Client: My target is an acyl-homoserine-lactone synthase from Rhodobacterales.

Target sequence: MLRFITADRLVDHPRLADSMFRDRAAQFRDRLGWEVTVDARGHERDAYDECGPIYAIWQRPDGRHGGSMRFLPTTGPVMVNDHFGHLTDQPLSAPDLWECTRFCLAPGAGLAISAALMQGAVTTGLGVGARRLVGVFDARMVRIYRRLAWQPRVLASCGSGRQAISLGLWQVMPHVPHALARPSGVAPDLARHWWRRGGLGGAGGDGRARPALAPGIVPAMAPDPAPRAA

Starting 89-residue minibinder: MVLEYKDKFFKNFLKKLQKLIEKMIKSGNYSEEKLFKFAKDYLKYYQKKFFDQFNPPGFLKKILKNFDLDTLKEEVDDYVEFLIELAKK

The predicted pose of the binder on its target:
């Protein structure tokens, strides 16, 4: 099932949270080679996990993480503006624009779970009143997105080959949940039901996923800058 | 893989449960309490039927016994609630 959980409520889902942060370490450090912080428990976390994000998480029947994504409003701290600003002429900030990061799959996850996560992403967008989602991803993720019914427009890229980083934009369109229903096995009405169950309903477009980040608090971790010739 | 067994088991269970719950609602002879009780009783029946028909090898049988029943019951209750809401529309 899809769970929509604010960062402050992850404590209520200890098995799900533990497995999510371990799967993030497995994907982003071990498979993708990103320079990220992994703690003694094997958890991959960054400063944006402390900015009150919304998580869309596929929970497997045994209570473990099957896949996840993380969402932050571009009106607050977001990775694209803090660490990838050279990909755009201006900061990306709008009330109807949210950032999606940390698209993560459990080991052995197939295309159906990827499609379910995209159903979660569009459902989150609709629930918070976003008209667009933006995200930074590597070249390997392009192949996954091409096979899904909801593909990003690439706004910018940097680097080459396996090191290429792309900035993508997804339009939150009413037809998207219907297009994702068959590949994900999640009907639009079921995804909306799970969103309402998350308790983010009336507060989603008006709500703050967390208290506002205090002025002057800067994320402690930054991804490496784009490679430069040695 | 054991995780694929658990996922497939539960997906198939939910498909069958949906048909049964929709039939009970259509008949008009139900209460919400009875639907939630039926679904949980059907989960126990379906799990037993799965083991009896499948007769898994001992190593799989031990692993499959470690299903998180509390998580499954929560998802079943959630799905019945969804089906009730859908029927009101």
């Amino acid at each position: 099932m899809l769970r929509f959980i604010t960062a402050d409520r992850l404590v209520d889902h200890p098995r799900l949270a533990d497995s999510m942060f371990r799967d993030r370490a497995a994907q982003f450090r071990d498979r993708l080679g990103w320079e990220v912080t992994v703690d003694a428990r094997g958890h991959e976390r960054d400063a944006y996990d402390e900015c009150g994000p919304i998580y869309a998480i596929w929970q497997r029947p045994d209570g473990r993480h099957g896949g996840s994504m993380r969402f932050l409003p571009t009106t607050g701290p977001v990775m694209v503006n803090d660490h990838f600003g050279h990909l755009t002429d201006q900061p990306l900030s709008a009330p109807d624009l949210w950032e999606c990061t940390r698209f993560c799959l459990a080991p052995g996850a197939g295309l159906a779970i990827s499609a379910a996560l995209m159903q979660g992403a569009v459902t989150t967008g609709l629930g918070v009143g976003a008209r667009r989602l933006v995200g930074v991803f590597d070249a390997r993720m392009v192949r996954i997105y091409r096979r899904l019914a909801w593909q990003p427009r690439v706004l910018a890229s940097c680097g080459s080959g396996r090191q290429a980083i792309s900035l993508g934009l997804w339009q939150v369109m009413p037809h998207v949940p219907h297009a994702l229903a068959r590949p994900s096995g999640v009907a639009p009405d079921l995804a909306r039901h799970w969103w309402r169950r998350g308790g983010l309903g009336g507060a989603g477009g008006d709500g703050r996923a967390r208290p506002a980040l205090a002025p002057g608090i800067v994320p402690a971790m930054a991804p490496d800058p784009a490679p430069r010739a040695a | 893989m054991v995780l694929e067994y658990k996922d497939k088991f539960f997906k198939n269970f939910l498909k069958k449960l949906q048909k049964l719950i929709e039939k009970m609602i259509k008949s008009g002879n139900y209460s919400e309490e009875k639907l939630f009780k039926f679904a949980k009783d059907y989960l126990k029946y379906y799990q037993k039927k799965f083991f009896d028909q499948f007769n898994p090898p001992g190593f799989l049988k031990k692993i499959l016994k470690n299903f998180d029943l509390d998580t499954l019951k929560e998802e079943v209750d959630d799905y019945v609630e969804f089906l009730i809401e859908l029927a009101k529309k």

Where does the binder sit?

Consultant: Across the target's Arg60–Gly63 loop, neighbouring strands and the helix spanning Asp189 to Arg197. Every structure and effect here comes from computational prediction, with nothing measured. Each step edits the binder's running best.

Client: In the binder, helix 1's Leu3 rests on target Arg60, Glu4 has no stable partner, and loop residue Asp68 pairs with target Arg15 and touches Asp62. Do Leu3Phe, Glu4Gln and Asp68Asn strengthen its hold?

Consultant: No, predicted binding weakens. No reliable pose emerges, so the cause is unclear.

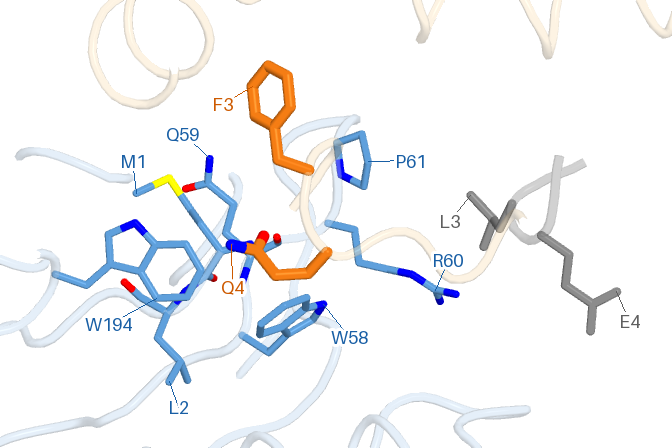
Glu4Gln and Leu3Phe overlaid on the earlier pose near target Trp58 and Arg60, with old side chains gray, new ones orange and target residues blue. In every panel, a dashed line is a polar contact in that particular model; the text goes by what most predictions agree on, which may be fewer bonds.

Client: Besides Leu3, Asp7 meets target Arg60, through a salt bridge; helix 4's Glu74 pairs with target Arg3. Do Leu3Glu, Asp7Glu and Glu74Asp reduce affinity?

Consultant: Yes, predicted affinity falls. Glu7 shifts to target Pro61, and both salt bridges vanish, as does Asp68's. Glu3 still touches Arg60 but approaches target Asp62, which probably repels it.

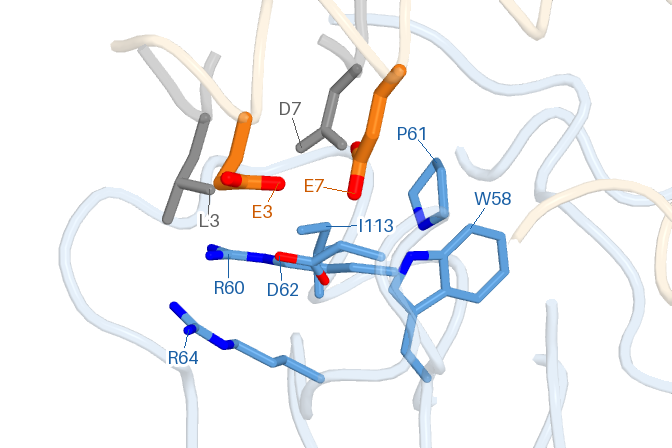
Asp7Glu and Leu3Glu near target Arg60, Pro61 and Asp62.

Client: Helix 3's Asn66 makes no lasting contact. Does Asn66Gly retain, exceed or fall short of the running best's binding?

Consultant: It is predicted to retain it. Gly66 only grazes target Asp62, so the lost side chain probably contributes little.

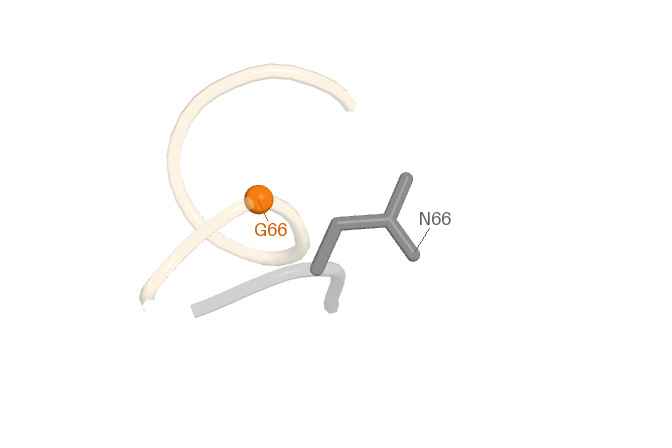
Asn66Gly, with no target residue close enough to draw.

Client: On helix 4, Asp78 bonds to target His193, Trp194 and Arg197; Glu81 brushes His193; Phe82 lies against Asp189, Leu190 and His193. What would you expect from Asp78Glu, Glu81Leu and Phe82Tyr?

Consultant: Much weaker predicted binding, with no credible pose. A longer acid or added hydroxyl may disrupt this closely fitted patch, though no edit is isolated.

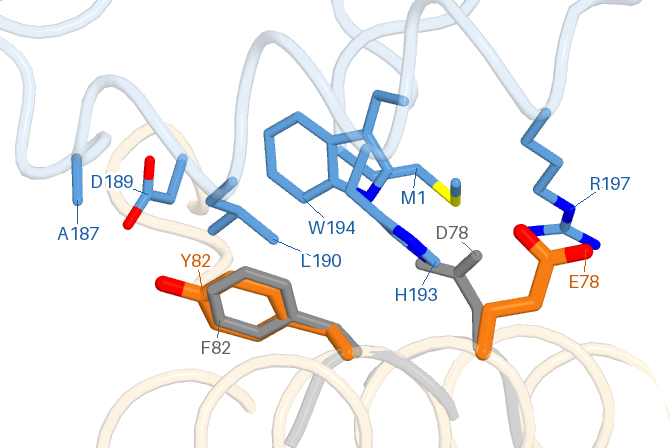
Asp78Glu and Phe82Tyr overlaid on the earlier pose near target Leu190, His193 and Arg197.

Client: I can only fund improvements. The binder's Met1 has no regular partner; does Met1Asn qualify?

Consultant: It doesn't; predicted binding is flat. Asn1 finds no partner either.

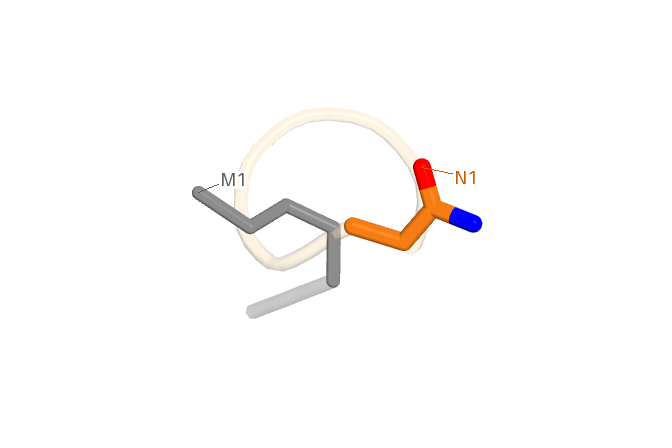
Met1Asn, with no target residue near enough to show.

Client: Helix 1's Lys6 skims target Pro61 and Asp62. Say we make Lys6Asp: gain, loss or no real change?

Consultant: A large predicted loss, leaving no dependable pose. An acid beside target Asp62 is probably repelled.

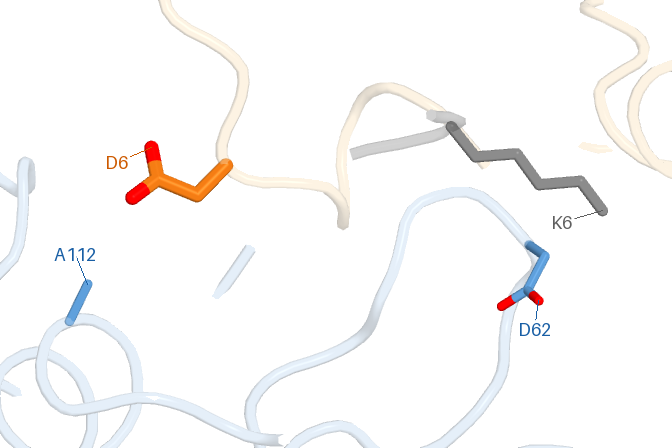
Lys6Asp overlaid on the earlier pose near target Asp62 and Ala112.

Client: Leu3 and Asp7 still engage target Arg60, and helix 4's Leu86 leans on target Asp189. Do Leu3Phe, Asp7Glu and Leu86Lys tighten the grip?

Consultant: Yes, predicted binding strengthens, making this the running best. Phe3 spreads across target Arg60, Gly66, Gly108, Ala109 and Ile113. Glu7 hydrogen-bonds to target Trp58 and touches Pro61, while Lys86 forms a salt bridge with Asp189. Broader packing and complementary charge plausibly help. Phe3 and Glu7 each appear in an earlier losing combination, so context may matter.

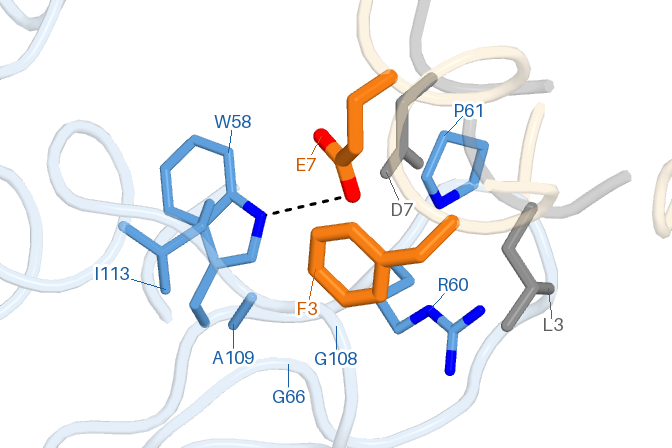
Leu3Phe and Asp7Glu near target Trp58, Arg60 and Ile113.

Client: Glu7 now holds target Trp58 and Pro61, and helix 4's Glu75 rests on target Met1. Do Glu7Met and Glu75Asp lower affinity?

Consultant: Yes, sharply in the prediction, and the pose becomes uncertain. Methionine cannot replicate glutamate's hydrogen bonding and aspartate has less reach; either might matter.

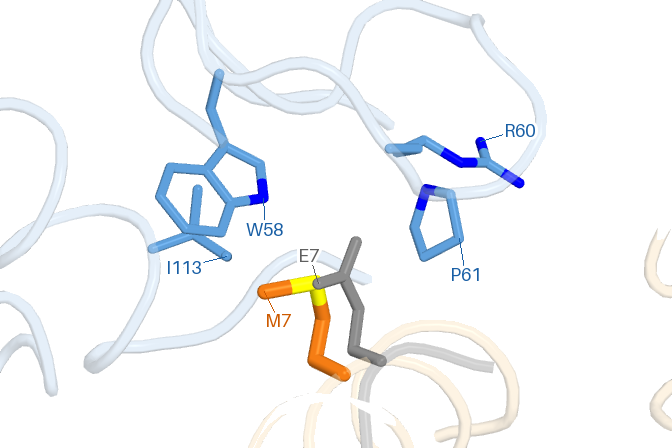
Glu7Met near target Trp58, Arg60 and Pro61.

Client: Glu4 grazes target Gly108, and Glu7 keeps its Trp58 bond. Do Glu4Arg and Glu7Lys match, beat or trail the running best?

Consultant: They trail it in predicted binding. Neither new residue finds a stable contact, and Phe3 loses target Gly66 and Ala109. Two added positive charges near target Arg60 may unsettle helix 1.

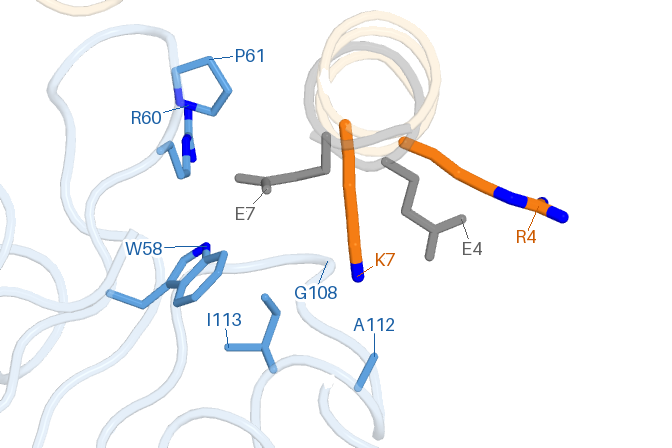
Glu7Lys and Glu4Arg near target Trp58, Arg60 and Gly108.

Client: Helix 2's Asp52 has no consistent target contact. What should Asp52Lys do to binding?

Consultant: Probably nothing, the prediction says. Lys52 also stays clear, so its charge seems unimportant.

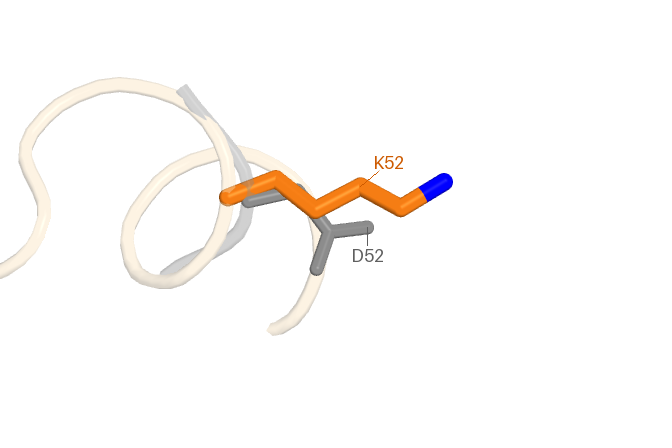
Asp52Lys, with no target residue within drawing range.

Client: The binder's Met1 now brushes target Gly108. Does Met1Asn earn my budget this time?

Consultant: It does; predicted binding rises, and it joins the running best. Asn1 hydrogen-bonds to Gly108's backbone, while Glu7 gains packing against target Trp58 and Asp78 against His193. The intervening edits probably bring the binder's tip within reach of that loop.

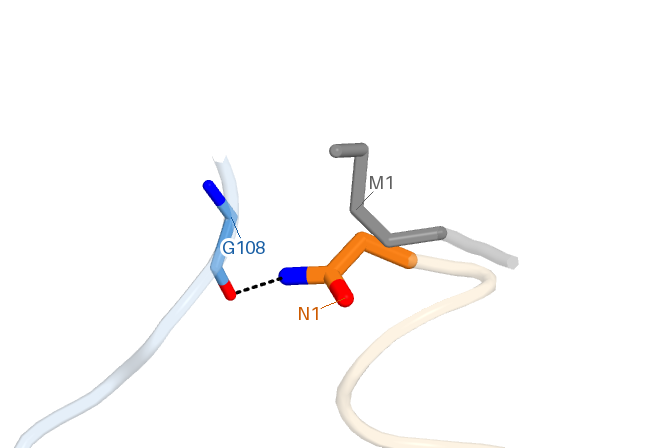
Met1Asn beside target Gly108.

Client: Lys6 now pairs with target Asp62 but sits near positive Arg60; helix 4's Leu72 touches target Pro61. Gain, loss or neither from Lys6Ser and Leu72Val?

Consultant: A predicted gain, and both are carried forward. Ser6 grazes Pro61; Val72 keeps its packing there. Glu7 leaves Pro61, but Asp68 gains a backbone-to-backbone hydrogen bond with it, and Thr71 meets target Gln59. Smaller, uncharged side chains may let the loop settle closer, with serine avoiding repulsion from both Arg60 and Asp62.

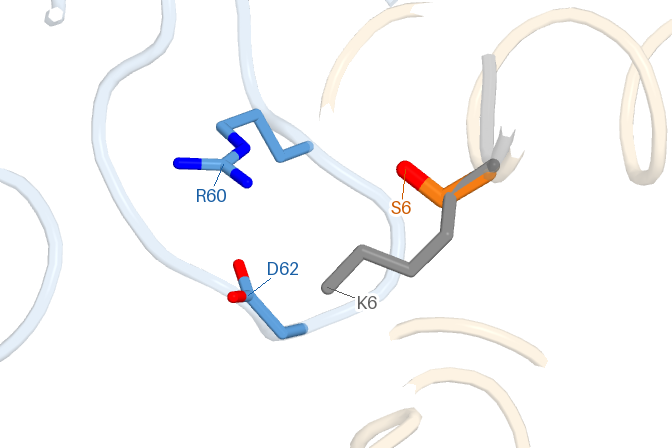
Lys6Ser near target Arg60 and Asp62.

Client: Asp68 engages target Arg15, Pro61 and Asp62. Does Asp68Asn alone strengthen binding?

Consultant: No, predicted binding stays roughly level. Asn68 loses those contacts and Glu74 loses a salt bridge to target Arg197, while Leu69 reaches Asp62. The contacts don't clearly explain this tolerance.

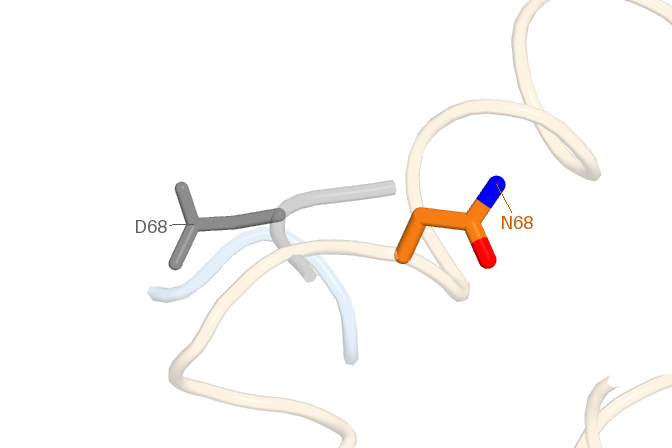
Asp68Asn, with the old binder overlaid on the new pose and no target residue close enough to draw.

Client: Loop residue Phe67 touches target Pro61; Glu74 pairs with target Arg3 and Arg197. Do Phe67Leu and Glu74Asp reduce affinity?

Consultant: No, predicted affinity holds steady. Leu67 still covers Pro61 and Asp74 keeps both salt bridges, so similar chemistry apparently suffices here. The running best stands.

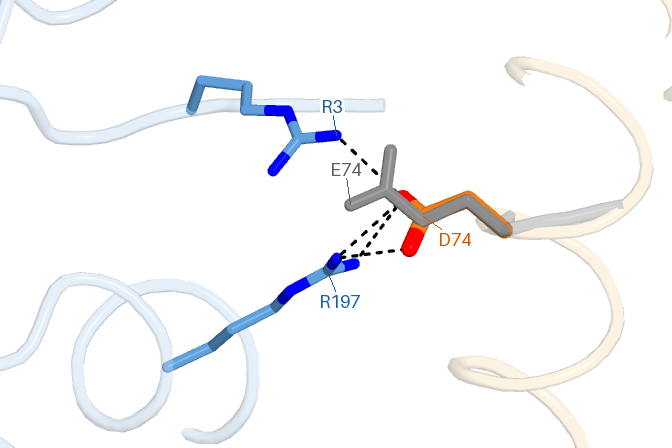
Glu74Asp near target Arg3 and Arg197.

Client: Phe3 spans target Arg60 through to Ile113, Glu4 skims Gly108 and Gly110, and Phe82 covers Asp189, Leu190 and His193. How do Phe3Leu, Glu4Lys and Phe82Pro compare with the running best?

Consultant: They fall far short in predicted binding, without a trustworthy pose. Two aromatic rings go, and proline probably distorts helix 4, but their shares can't be separated.

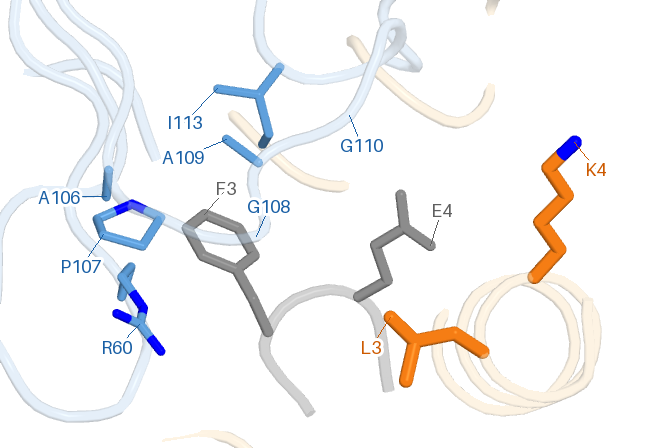
Phe3Leu and Glu4Lys overlaid on the earlier pose near target Arg60, Gly108 and Ile113.

Client: Glu7 bonds to target Trp58, Glu75 contacts target Met1 and Gln59, and helix 4's Glu85 bonds to target His193 and Arg196. What do you expect from Glu7Arg, Glu75Leu and Glu85Asp?

Consultant: Little predicted change. Arg7 lies against target Ile113, Leu75 keeps Met1, and Asp85 merely brushes His193. New contacts, from Glu4 to target Gly110's backbone and Thr71 to Pro61, may offset the lost bonds.

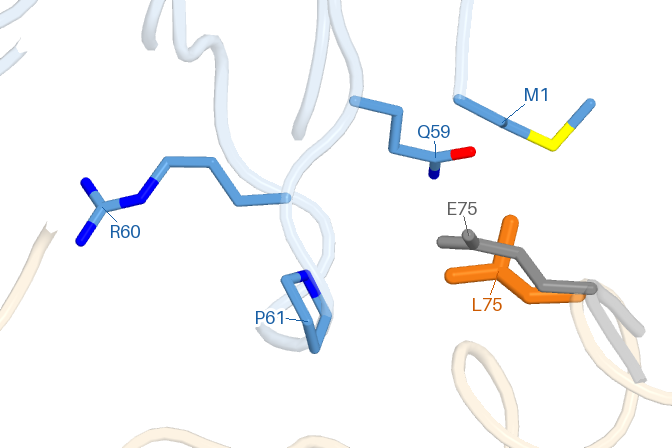
Glu75Leu near target Met1 and Gln59.

Client: Which design is best overall?

Consultant: The one carrying Met1Asn, Leu3Phe, Lys6Ser, Asp7Glu, Leu72Val and Leu86Lys. Its predicted binding is far better than the start's, with a confidently modelled interface.

Final sequence: NVFEYSEKFFKNFLKKLQKLIEKMIKSGNYSEEKLFKFAKDYLKYYQKKFFDQFNPPGFLKKILKNFDLDTVKEEVDDYVEFLIEKAKK

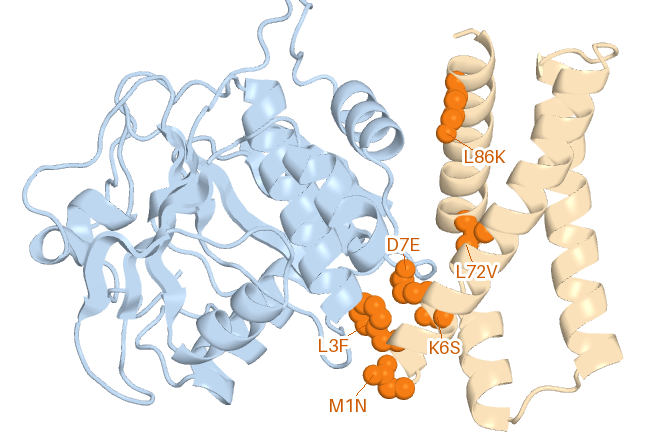
The final complex, target pale blue and binder pale orange, with side chains that differ from the start as orange spheres.

Client: So what does this target want?

Consultant: The predictions favor two contact regions. Around the target's Arg60 and Gly108 loops, they favor an aromatic ring at binder position 3, a hydrogen-bonding asparagine at 1 and a small neutral residue at 6. Hydrophobic residues at 10, 67 and 72 cover target Pro61. Glu7 suits target Trp58, though arginine is tolerated in one combination.

Along the target's helix, they favor keeping binder Asp78 for its bonding network, Tyr79 and Phe82 against target Leu190, acids at 74 and 85 facing arginines, and Lys86 opposite Asp189. Most of these preferences rest on contacts or grouped edits; only Asn1's benefit is isolated.

Avoid acids at binder positions 3 and 6 near target Asp62, positive charges at 4 and 7 together, and proline within helix 4, and be wary of changing Asp78 or Phe82.